# Reading a nanobody interface with an ArsR family regulator

A tyrosine on one of the target's loops touches all three binding loops, or CDRs, of the starting nanobody. The target is an ArsR family transcriptional regulator from unclassified Candidatus Bathyarchaeota, possibly just one domain of it. Every structure here is modeled, so every effect on binding is a prediction rather than a measurement.

Target: MGRRRLVFDYRSWKARVVAMELTSKLGRAIIGRMREKTYITASQLARDLNAPLPTVLYHLTRLRIAGLVEMYRGYGKRFRPVIYYKLSPSEVVIDLGGEKIERGGEGENRDRGGCDRERRGSKL

Starting nanobody: QVQLVETGGGLVQPGGSLRLSCTASGFTVRLEIVTWYRQAPGKQRELVAVIYPDDGDTNYTDSVRGRFTISRDNTKNMVYLQMNSLKPEDTAVYYCNVLTGNSWGQGTQVTVSS

Computed backbone of the complex, before any changes:
């Protein structure tokens, strides 16, 4: 499968969630562990990271509301019902709102739709 | 769109063996929790075996543990269920599915007759 990418405006509350979670040591650890284990329960995250389950659930909830984490109902050991968490994107982009830069003579001749503004410079 | 096709079912005598195959399209089996289910006539669909992504851990319902083996071939994007020491009570339609799937395939019939 291809990469999945989420784009958030820098002013959005979702961008703020991403920034807060990446600032948090536990938030980074959760993301890192979920990068290593495609589907994981909140209990397993808490054990793996030696962190309180309620705190892990708090971070997972914020990440889920922001669209970075998905929840799936499945079955764990002994086939008991469990909730699996999965990172949704491979990439998160914070869009600063700058105009896309188009330059002649760079070897790409894409026929872009007329949405881009053409008068902004590419260098500062 | 996630799609799974089950094959390999058939009629076999008690004590015999069959290997079921689950061919996946629309997703990569290495990255999914893939579960075999079965449904006997007039009964609810039940879990049989699961294989997990990443390290490929497996789990089985008690009635098949030691007799059935779930495995996958990432190159062919397929999951298998090797069924040994088959019993009449294993008679059912067998299905594979994933957590992200929202429909069932037709399944493959396994009939163990004495």
């Amino acid at each position: 499968m291809g990469r999945r990418r989420l784009v958030f405006d820098y002013r959005s509350w979702k961008a703020r969630v991403v920034a807060m979670e990446l600032t948090s040591k536990l938030g980074r650890a959760i993301i890192g562990r979920m990068r290593e284990k495609t589907y994981i329960t909140a209990s397993q995250l808490a054990r793996d990271l030696n962190a309180p389950l309620p705190t892990v659930l708090y971070h997972l909830t914020r990440l889920r509301i922001a669209g970075l984490v998905e929840m799936y109902r499945g079955y764990g050991k002994r086939f008991r019902p469990v909730i699996y968490y999965k990172l949704s994107p491979s990439e998160v982009v914070i869009d600063l709102g700058g105009e896309k830069i188009e330059r002649g003579g760079e070897g790409e001749n894409r026929d872009r739709g007329g949405c881009d503004r053409e008068r902004r410079g590419s260098k500062l | 769109q996630v799609q799974l096709v089950e094959t390999g079912g058939g009629l076999v005598q008690p004590g015999g063996s069959l290997r079921l195959s689950c061919t996946a399209s629309g997703f990569t089996v290495r990255l999914e929790i893939v579960t075999w289910y079965r449904q006997a006539p007039g009964k609810q669909r039940e879990l049989v075996a699961v294989i997990y992504p990443d390290d490929g851990d497996t789990n089985y319902t008690d009635s098949v543990r030691g007799r059935f083996t779930i495995s996958r071939d990432n190159t062919k994007n397929m999951v298998y269920l090797q069924m040994n020491s088959l019993k009449p009570e294993d008679t059912a339609v067998y299905y594979c599915n994933v957590l992200t799937g929202n429909s069932w395939g037709q399944g493959t019939q396994v009939t163990v007759s004495s």

Numbering runs sequentially along each chain, not by an antibody scheme. That tyrosine is the target's Tyr39, and nearby are its loop residues Thr38 and Lys77 and its strand residues Tyr72, Tyr75, Phe79, Tyr84 and Lys86. Each step mutates the current lead, the best design so far, and is judged against it.

## Step 1

Suppose we introduce I33F + D57E. What happens to binding?

Prediction: Binding stays about level. In CDR1, Phe33 rests against the target's Tyr39 and Tyr84 just as Ile33 does, while neither acid at CDR2 position 57 finds a steady partner. Gains and losses elsewhere may cancel. The starting design remains the lead.

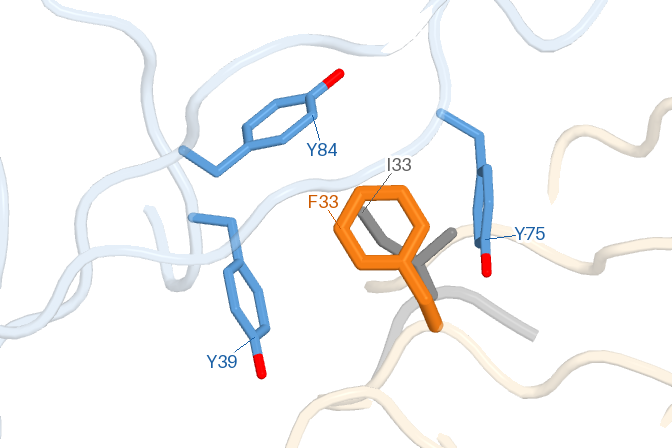
I33F beside the target's Tyr39, Tyr75 and Tyr84, with the old side chain gray, the new one orange and target residues blue. Dashes in these pictures mark polar contacts in a single prediction; the text counts only contacts that most of the models share.

## Step 2

Is L31I + D54T a help, a hindrance or neither?

Prediction: A hindrance, with no reliable placement on the target. In the lead, CDR1's Leu31 only grazes the target, but CDR2's Asp54 hydrogen-bonds to both the backbone and side chain of the target's Thr38. Replacing that acid is the likelier cause, though the pair leaves this open.

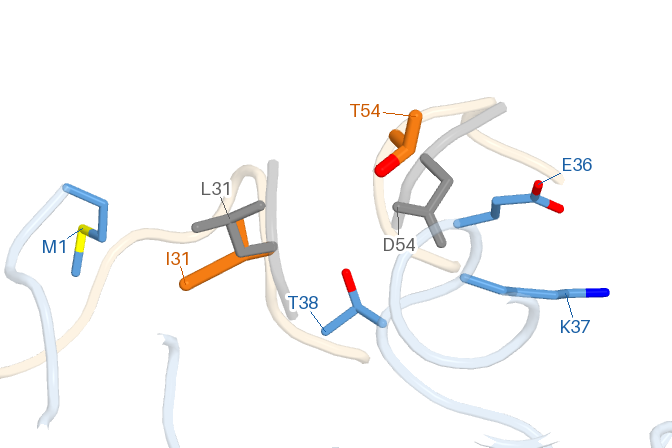
D54T + L31I near the target's Glu36, Lys37 and Thr38.

## Step 3

Up, down or flat: how does V50I affect binding?

Prediction: Up. CDR2's Ile50 keeps valine's contact with the target's Phe79, and its extra carbon plausibly fits the ring more snugly. The binder's Asn59 also gains a hydrogen bond to the backbone of target Gly76, and its Leu99 reaches target Gly74. This becomes the current lead.

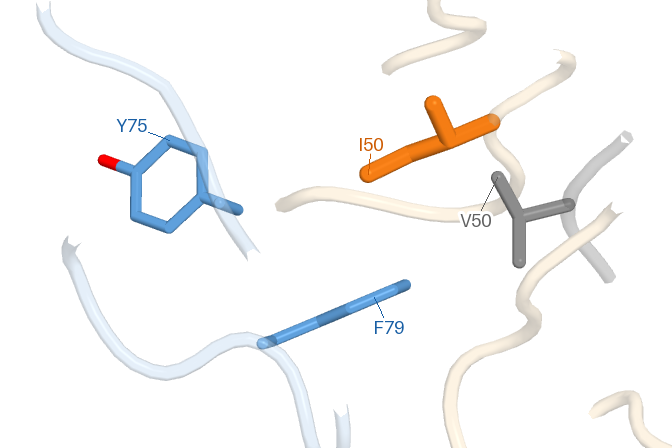
V50I beside the target's Tyr75 and Phe79.

## Step 4

What happens to binding with Y52N + D54N?

Prediction: Binding decreases. In CDR2, Tyr52 hydrogen-bonds to the backbone of the target's Tyr75, whereas the shorter Asn52 merely brushes Tyr84. Asn54 leans on the target's Lys37, giving up the bonds to Thr38. The salt bridge from binder Glu32 to target Lys86 also goes. Either mutation could be responsible, and neither is kept.

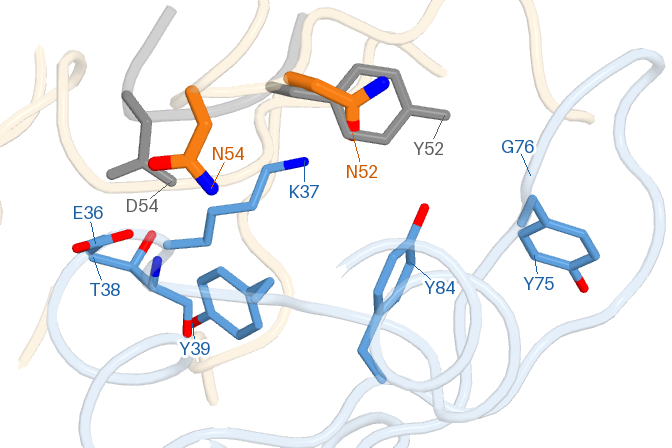
Y52N + D54N near the target's Lys37, Thr38, Tyr75 and Tyr84.

## Step 5

What is the verdict on I33P + N102D?

Prediction: A major hindrance, leaving the binding mode uncertain. The binder's Ile33 lies against the target's Tyr39 and Tyr84, and proline could reduce that contact and distort CDR1. Asn102 in CDR3 hardly meets the target's Gly121, so proline is the stronger suspect, although a new charge could matter too.

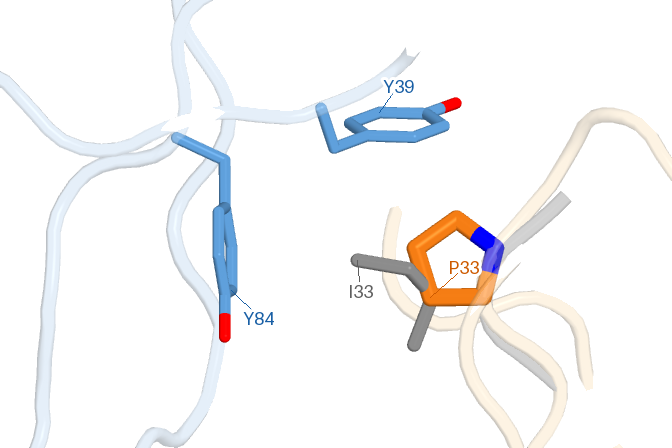
I33P, laid onto the earlier design's pose, beside the target's Tyr39 and Tyr84.

## Step 6

Does E32D + N102Q send binding up, down or neither?

Prediction: Down. CDR1's Glu32 hydrogen-bonds to the target's Tyr39 and forms a salt bridge with Lys86. Aspartate has the same charge but is a carbon shorter, and apparently cannot reach far enough for either bond. Gln102 has no steady contact. New links from the binder's Asp57 and Asn59 to target Lys77 do not rescue the pair.

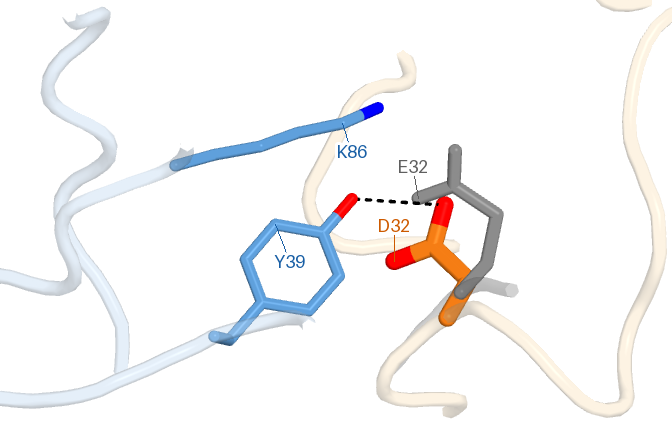
E32D beside the target's Tyr39 and Lys86.

## Step 7

Suppose E32Y goes in. What happens to binding?

Prediction: Binding decreases sharply, and the model cannot settle on a complex. Tyrosine can hydrogen-bond, but it is bulky and uncharged, probably a poor substitute for a flexible acid between the target's Tyr39 and Lys86.

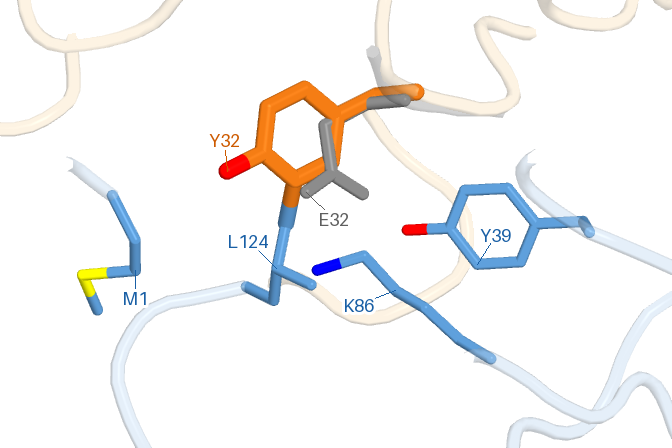
E32Y near the target's Tyr39 and Lys86.

## Step 8

Does N102L help, hinder or do neither?

Prediction: Neither, really. The binder's Asn102 only skims the target's Gly121, and Leu102 finds no lasting contact. A hydrophobic side chain seems to have little to bury itself against here. The current lead stands.

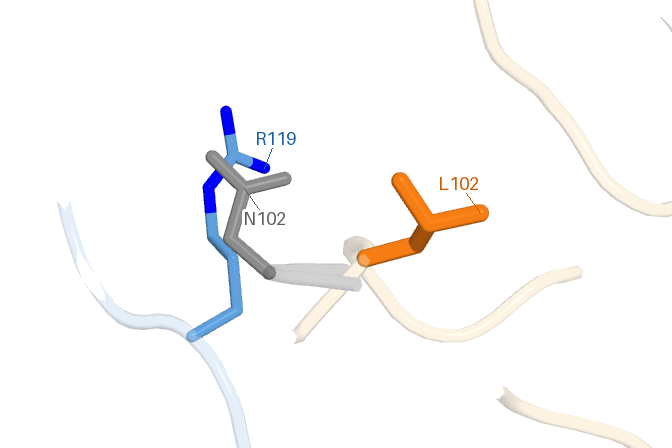
N102L near the target's Arg119, with the old binder laid onto the new pose.

## Step 9

Up, down or flat for L99T?

Prediction: Down. CDR3's Leu99 nestles against the target's Tyr39, Tyr72 and Gly74. Threonine keeps both tyrosines but loses Gly74, and binder Glu32 loses its salt bridge to target Lys86. The smaller, more polar side chain probably fills this aromatic patch less well.

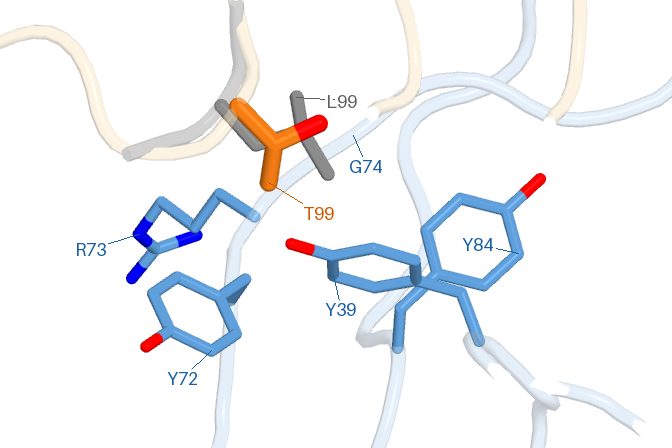
L99T among the target's Tyr39, Tyr72, Gly74 and Tyr84.

## Step 10

How does binding respond to L31H + N59G?

Prediction: Binding increases. His31, like leucine, only grazes the target's Thr38 and Tyr39. In CDR2, Gly59 gives up asparagine's bond to the target's Gly76 backbone and most of its contact with Phe79.

Meanwhile, the binder's Tyr52 leaves the target's Tyr75 backbone, settles against Lys77, and hydrogen-bonds to the Lys77 backbone and Tyr84. Glycine may make room for this shift, though neither mutation is tested alone. Despite losing the salt bridge from binder Glu32 to target Lys86, this becomes the current lead.

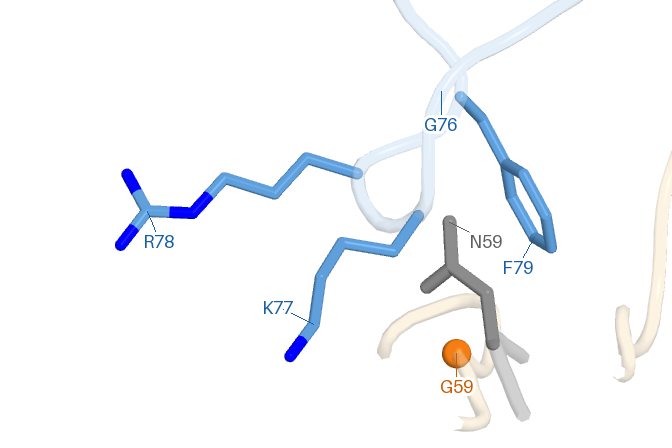
N59G beside the target's Gly76, Lys77 and Phe79.

## Step 11

Is Y52T + D54E a help, a hindrance or neither?

Prediction: A severe hindrance, with no trustworthy docking. Threonine at binder position 52 is probably too short to span the target's Lys77 and Tyr84. Glu54 keeps the charge, but its added length may misalign the bonds to target Thr38. The two effects cannot be separated.

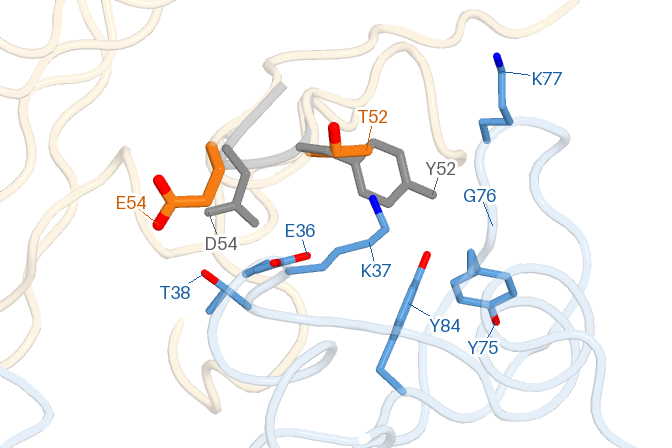
Y52T + D54E, laid onto the earlier design's pose, near the target's Thr38, Lys77 and Tyr84.

## Step 12

Which way does E32V move binding: up, down or neither?

Prediction: Far down, and the binder's position becomes unclear. In the current lead, Glu32 holds only its hydrogen bond to the target's Tyr39, which valine's side chain cannot make. Together with the aspartate and tyrosine variants, this suggests a need for both reach and a carboxylate.

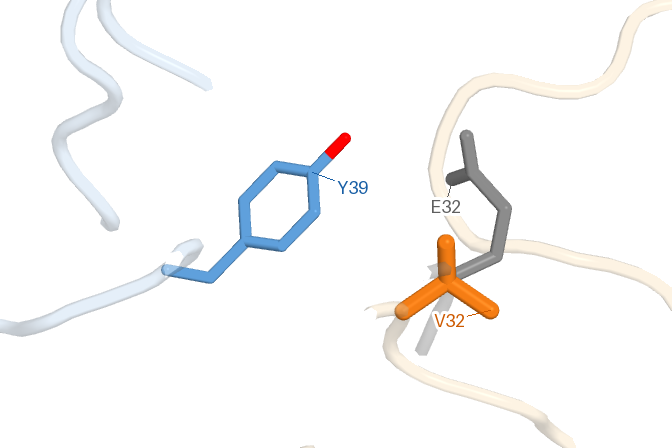
E32V beside the target's Tyr39.

## Step 13

Suppose we introduce Y52S + D54G. What happens to binding?

Prediction: Binding decreases steeply, with no dependable complex. The pair strips CDR2 of the ring that meets the target's Lys77 and Tyr84 and the carboxylate that meets Thr38. Glycine may also loosen the loop.

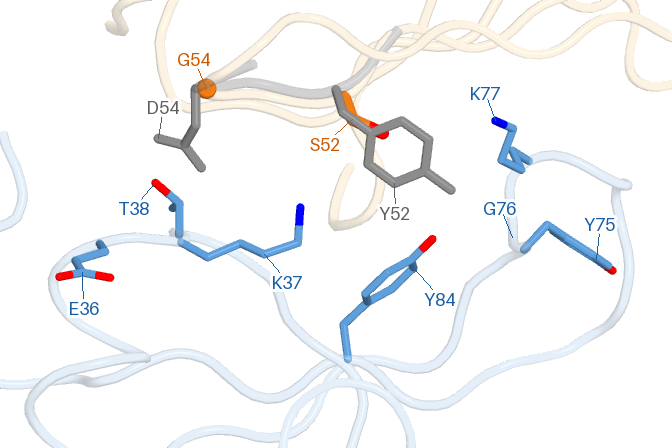
Y52S + D54G, laid onto the earlier design's pose, near the target's Thr38, Lys77 and Tyr84.

## Step 14

What is the verdict on I50Y + D57W?

Prediction: A large hindrance, and the docking is unresolved. In the current lead, Ile50 sits against the target's Phe79, and Asp57 now forms a salt bridge with Lys77. Tyrosine may crowd the first contact, while tryptophan removes the charge needed for the second. Either could explain the drop.

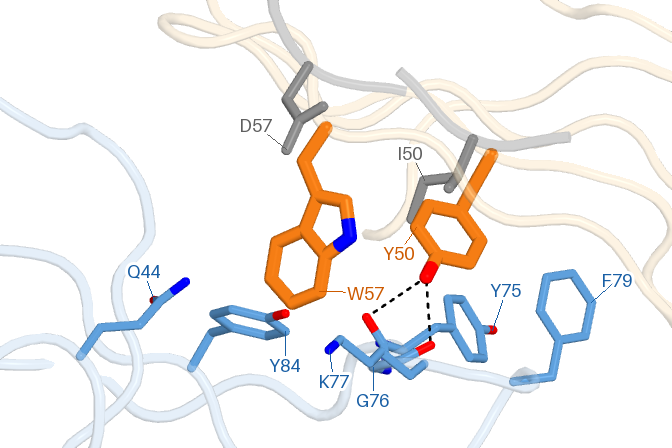
I50Y + D57W near the target's Tyr75, Lys77 and Phe79.

## Step 15

Up, down or flat: what does Y52M do to binding?

Prediction: Down. The binder's Met52 still touches the target's Lys77 and Tyr84 but makes neither of tyrosine's hydrogen bonds. This single mutation suggests that hydrophobic contact alone falls short, and that the ring, its polar group or both matter.

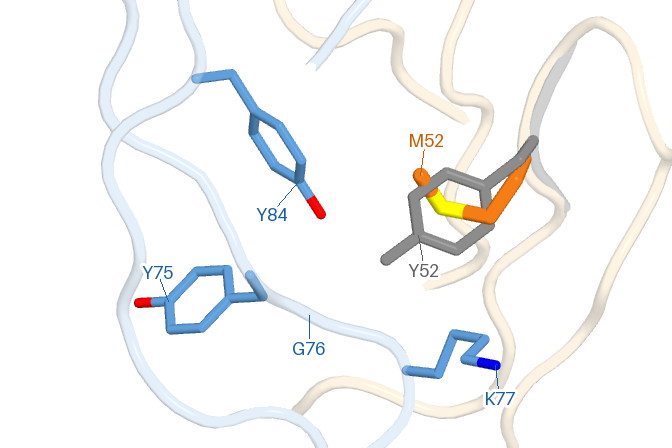
Y52M beside the target's Lys77 and Tyr84.

## Step 16

What happens to binding with Y52W + T100W?

Prediction: Binding increases. The binder's Trp52 lies along the target's Gly76 and Lys77 and keeps a hydrogen bond to Tyr84, though not to the Lys77 backbone. CDR3's Trp100 meets target Tyr72, as threonine does, and binder Ile50 gains contact with target Tyr75. Broader rings plausibly cover more surface, but neither tryptophan can take sole credit. Both join the current lead.

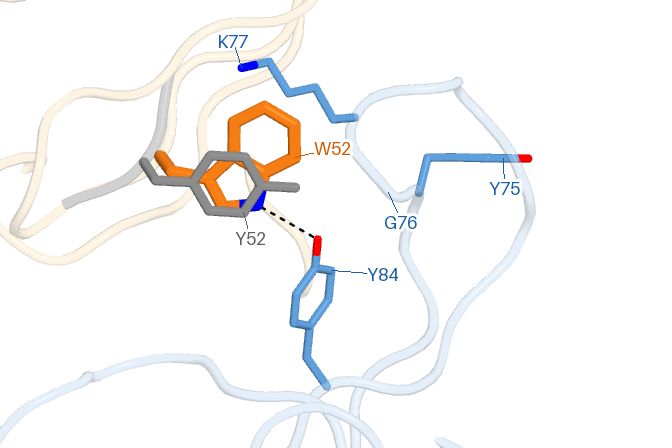
Y52W beside the target's Gly76, Lys77 and Tyr84.

## Step 17

Does G59W + L99W help, hinder or do neither?

Prediction: It hinders greatly, and no convincing arrangement emerges. The binder's Leu99 already fits among the target's Tyr39, Tyr72 and Tyr84, while Gly59 leaves space near Lys77 and Phe79. Tryptophan could overcrowd either spot. Neither mutation is kept.

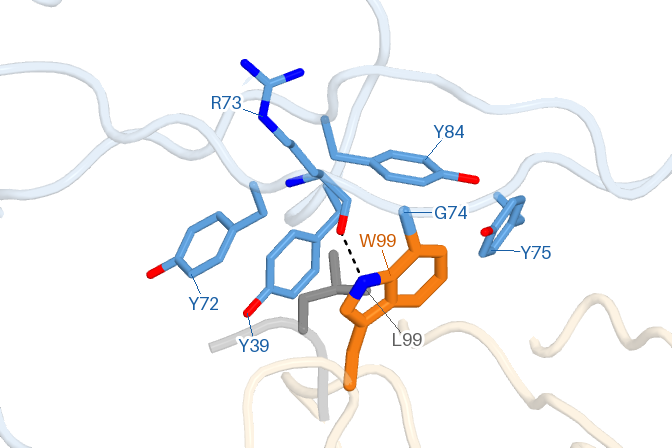
L99W among the target's Tyr39, Tyr72 and Tyr84.

## The resulting design

The best design comes from step 16 and carries L31H + V50I + Y52W + N59G + T100W. It is predicted to bind far better than the start, with a confidently modeled interface.

Final nanobody: QVQLVETGGGLVQPGGSLRLSCTASGFTVRHEIVTWYRQAPGKQRELVAIIWPDDGDTGYTDSVRGRFTISRDNTKNMVYLQMNSLKPEDTAVYYCNVLWGNSWGQGTQVTVSS

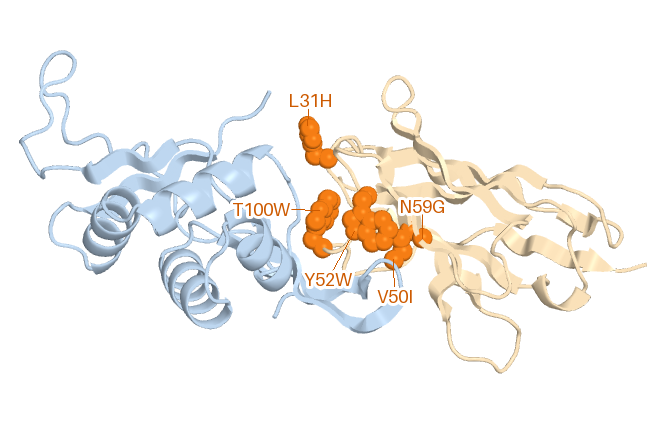
The final complex, with the target pale blue, the binder pale orange and side chains that differ from the start as orange spheres.

## What this target wants

The predictions favor medium-sized hydrophobic side chains against the target's aromatic rings. The binder's Ile33 and Leu99 cover Tyr39 and Tyr84, with Leu99 also reaching Tyr72. Ile50 and framework Leu47 cover Tyr75 and Phe79, and framework Thr61 adds to the Phe79 contact. Binder position 52 appears to need a ring that can hydrogen-bond to Tyr84. Tryptophan there is favored together with Trp100, as is Gly59 together with His31.

Acids supply the polar links. In the final model, the binder's Glu32 bonds to Tyr39 and again bridges to Lys86, Asp54 bonds to Thr38, and Asp55 and Asp57 pair with Lys37 and Lys77 respectively.

The predictions argue against replacing the binder's Glu32, shrinking Leu99 or removing the ring at 52. On evidence from paired mutations only, they also discourage replacing Asp54, putting proline at 33, and adding bulky rings at 50 and 57 or at 59 and 99.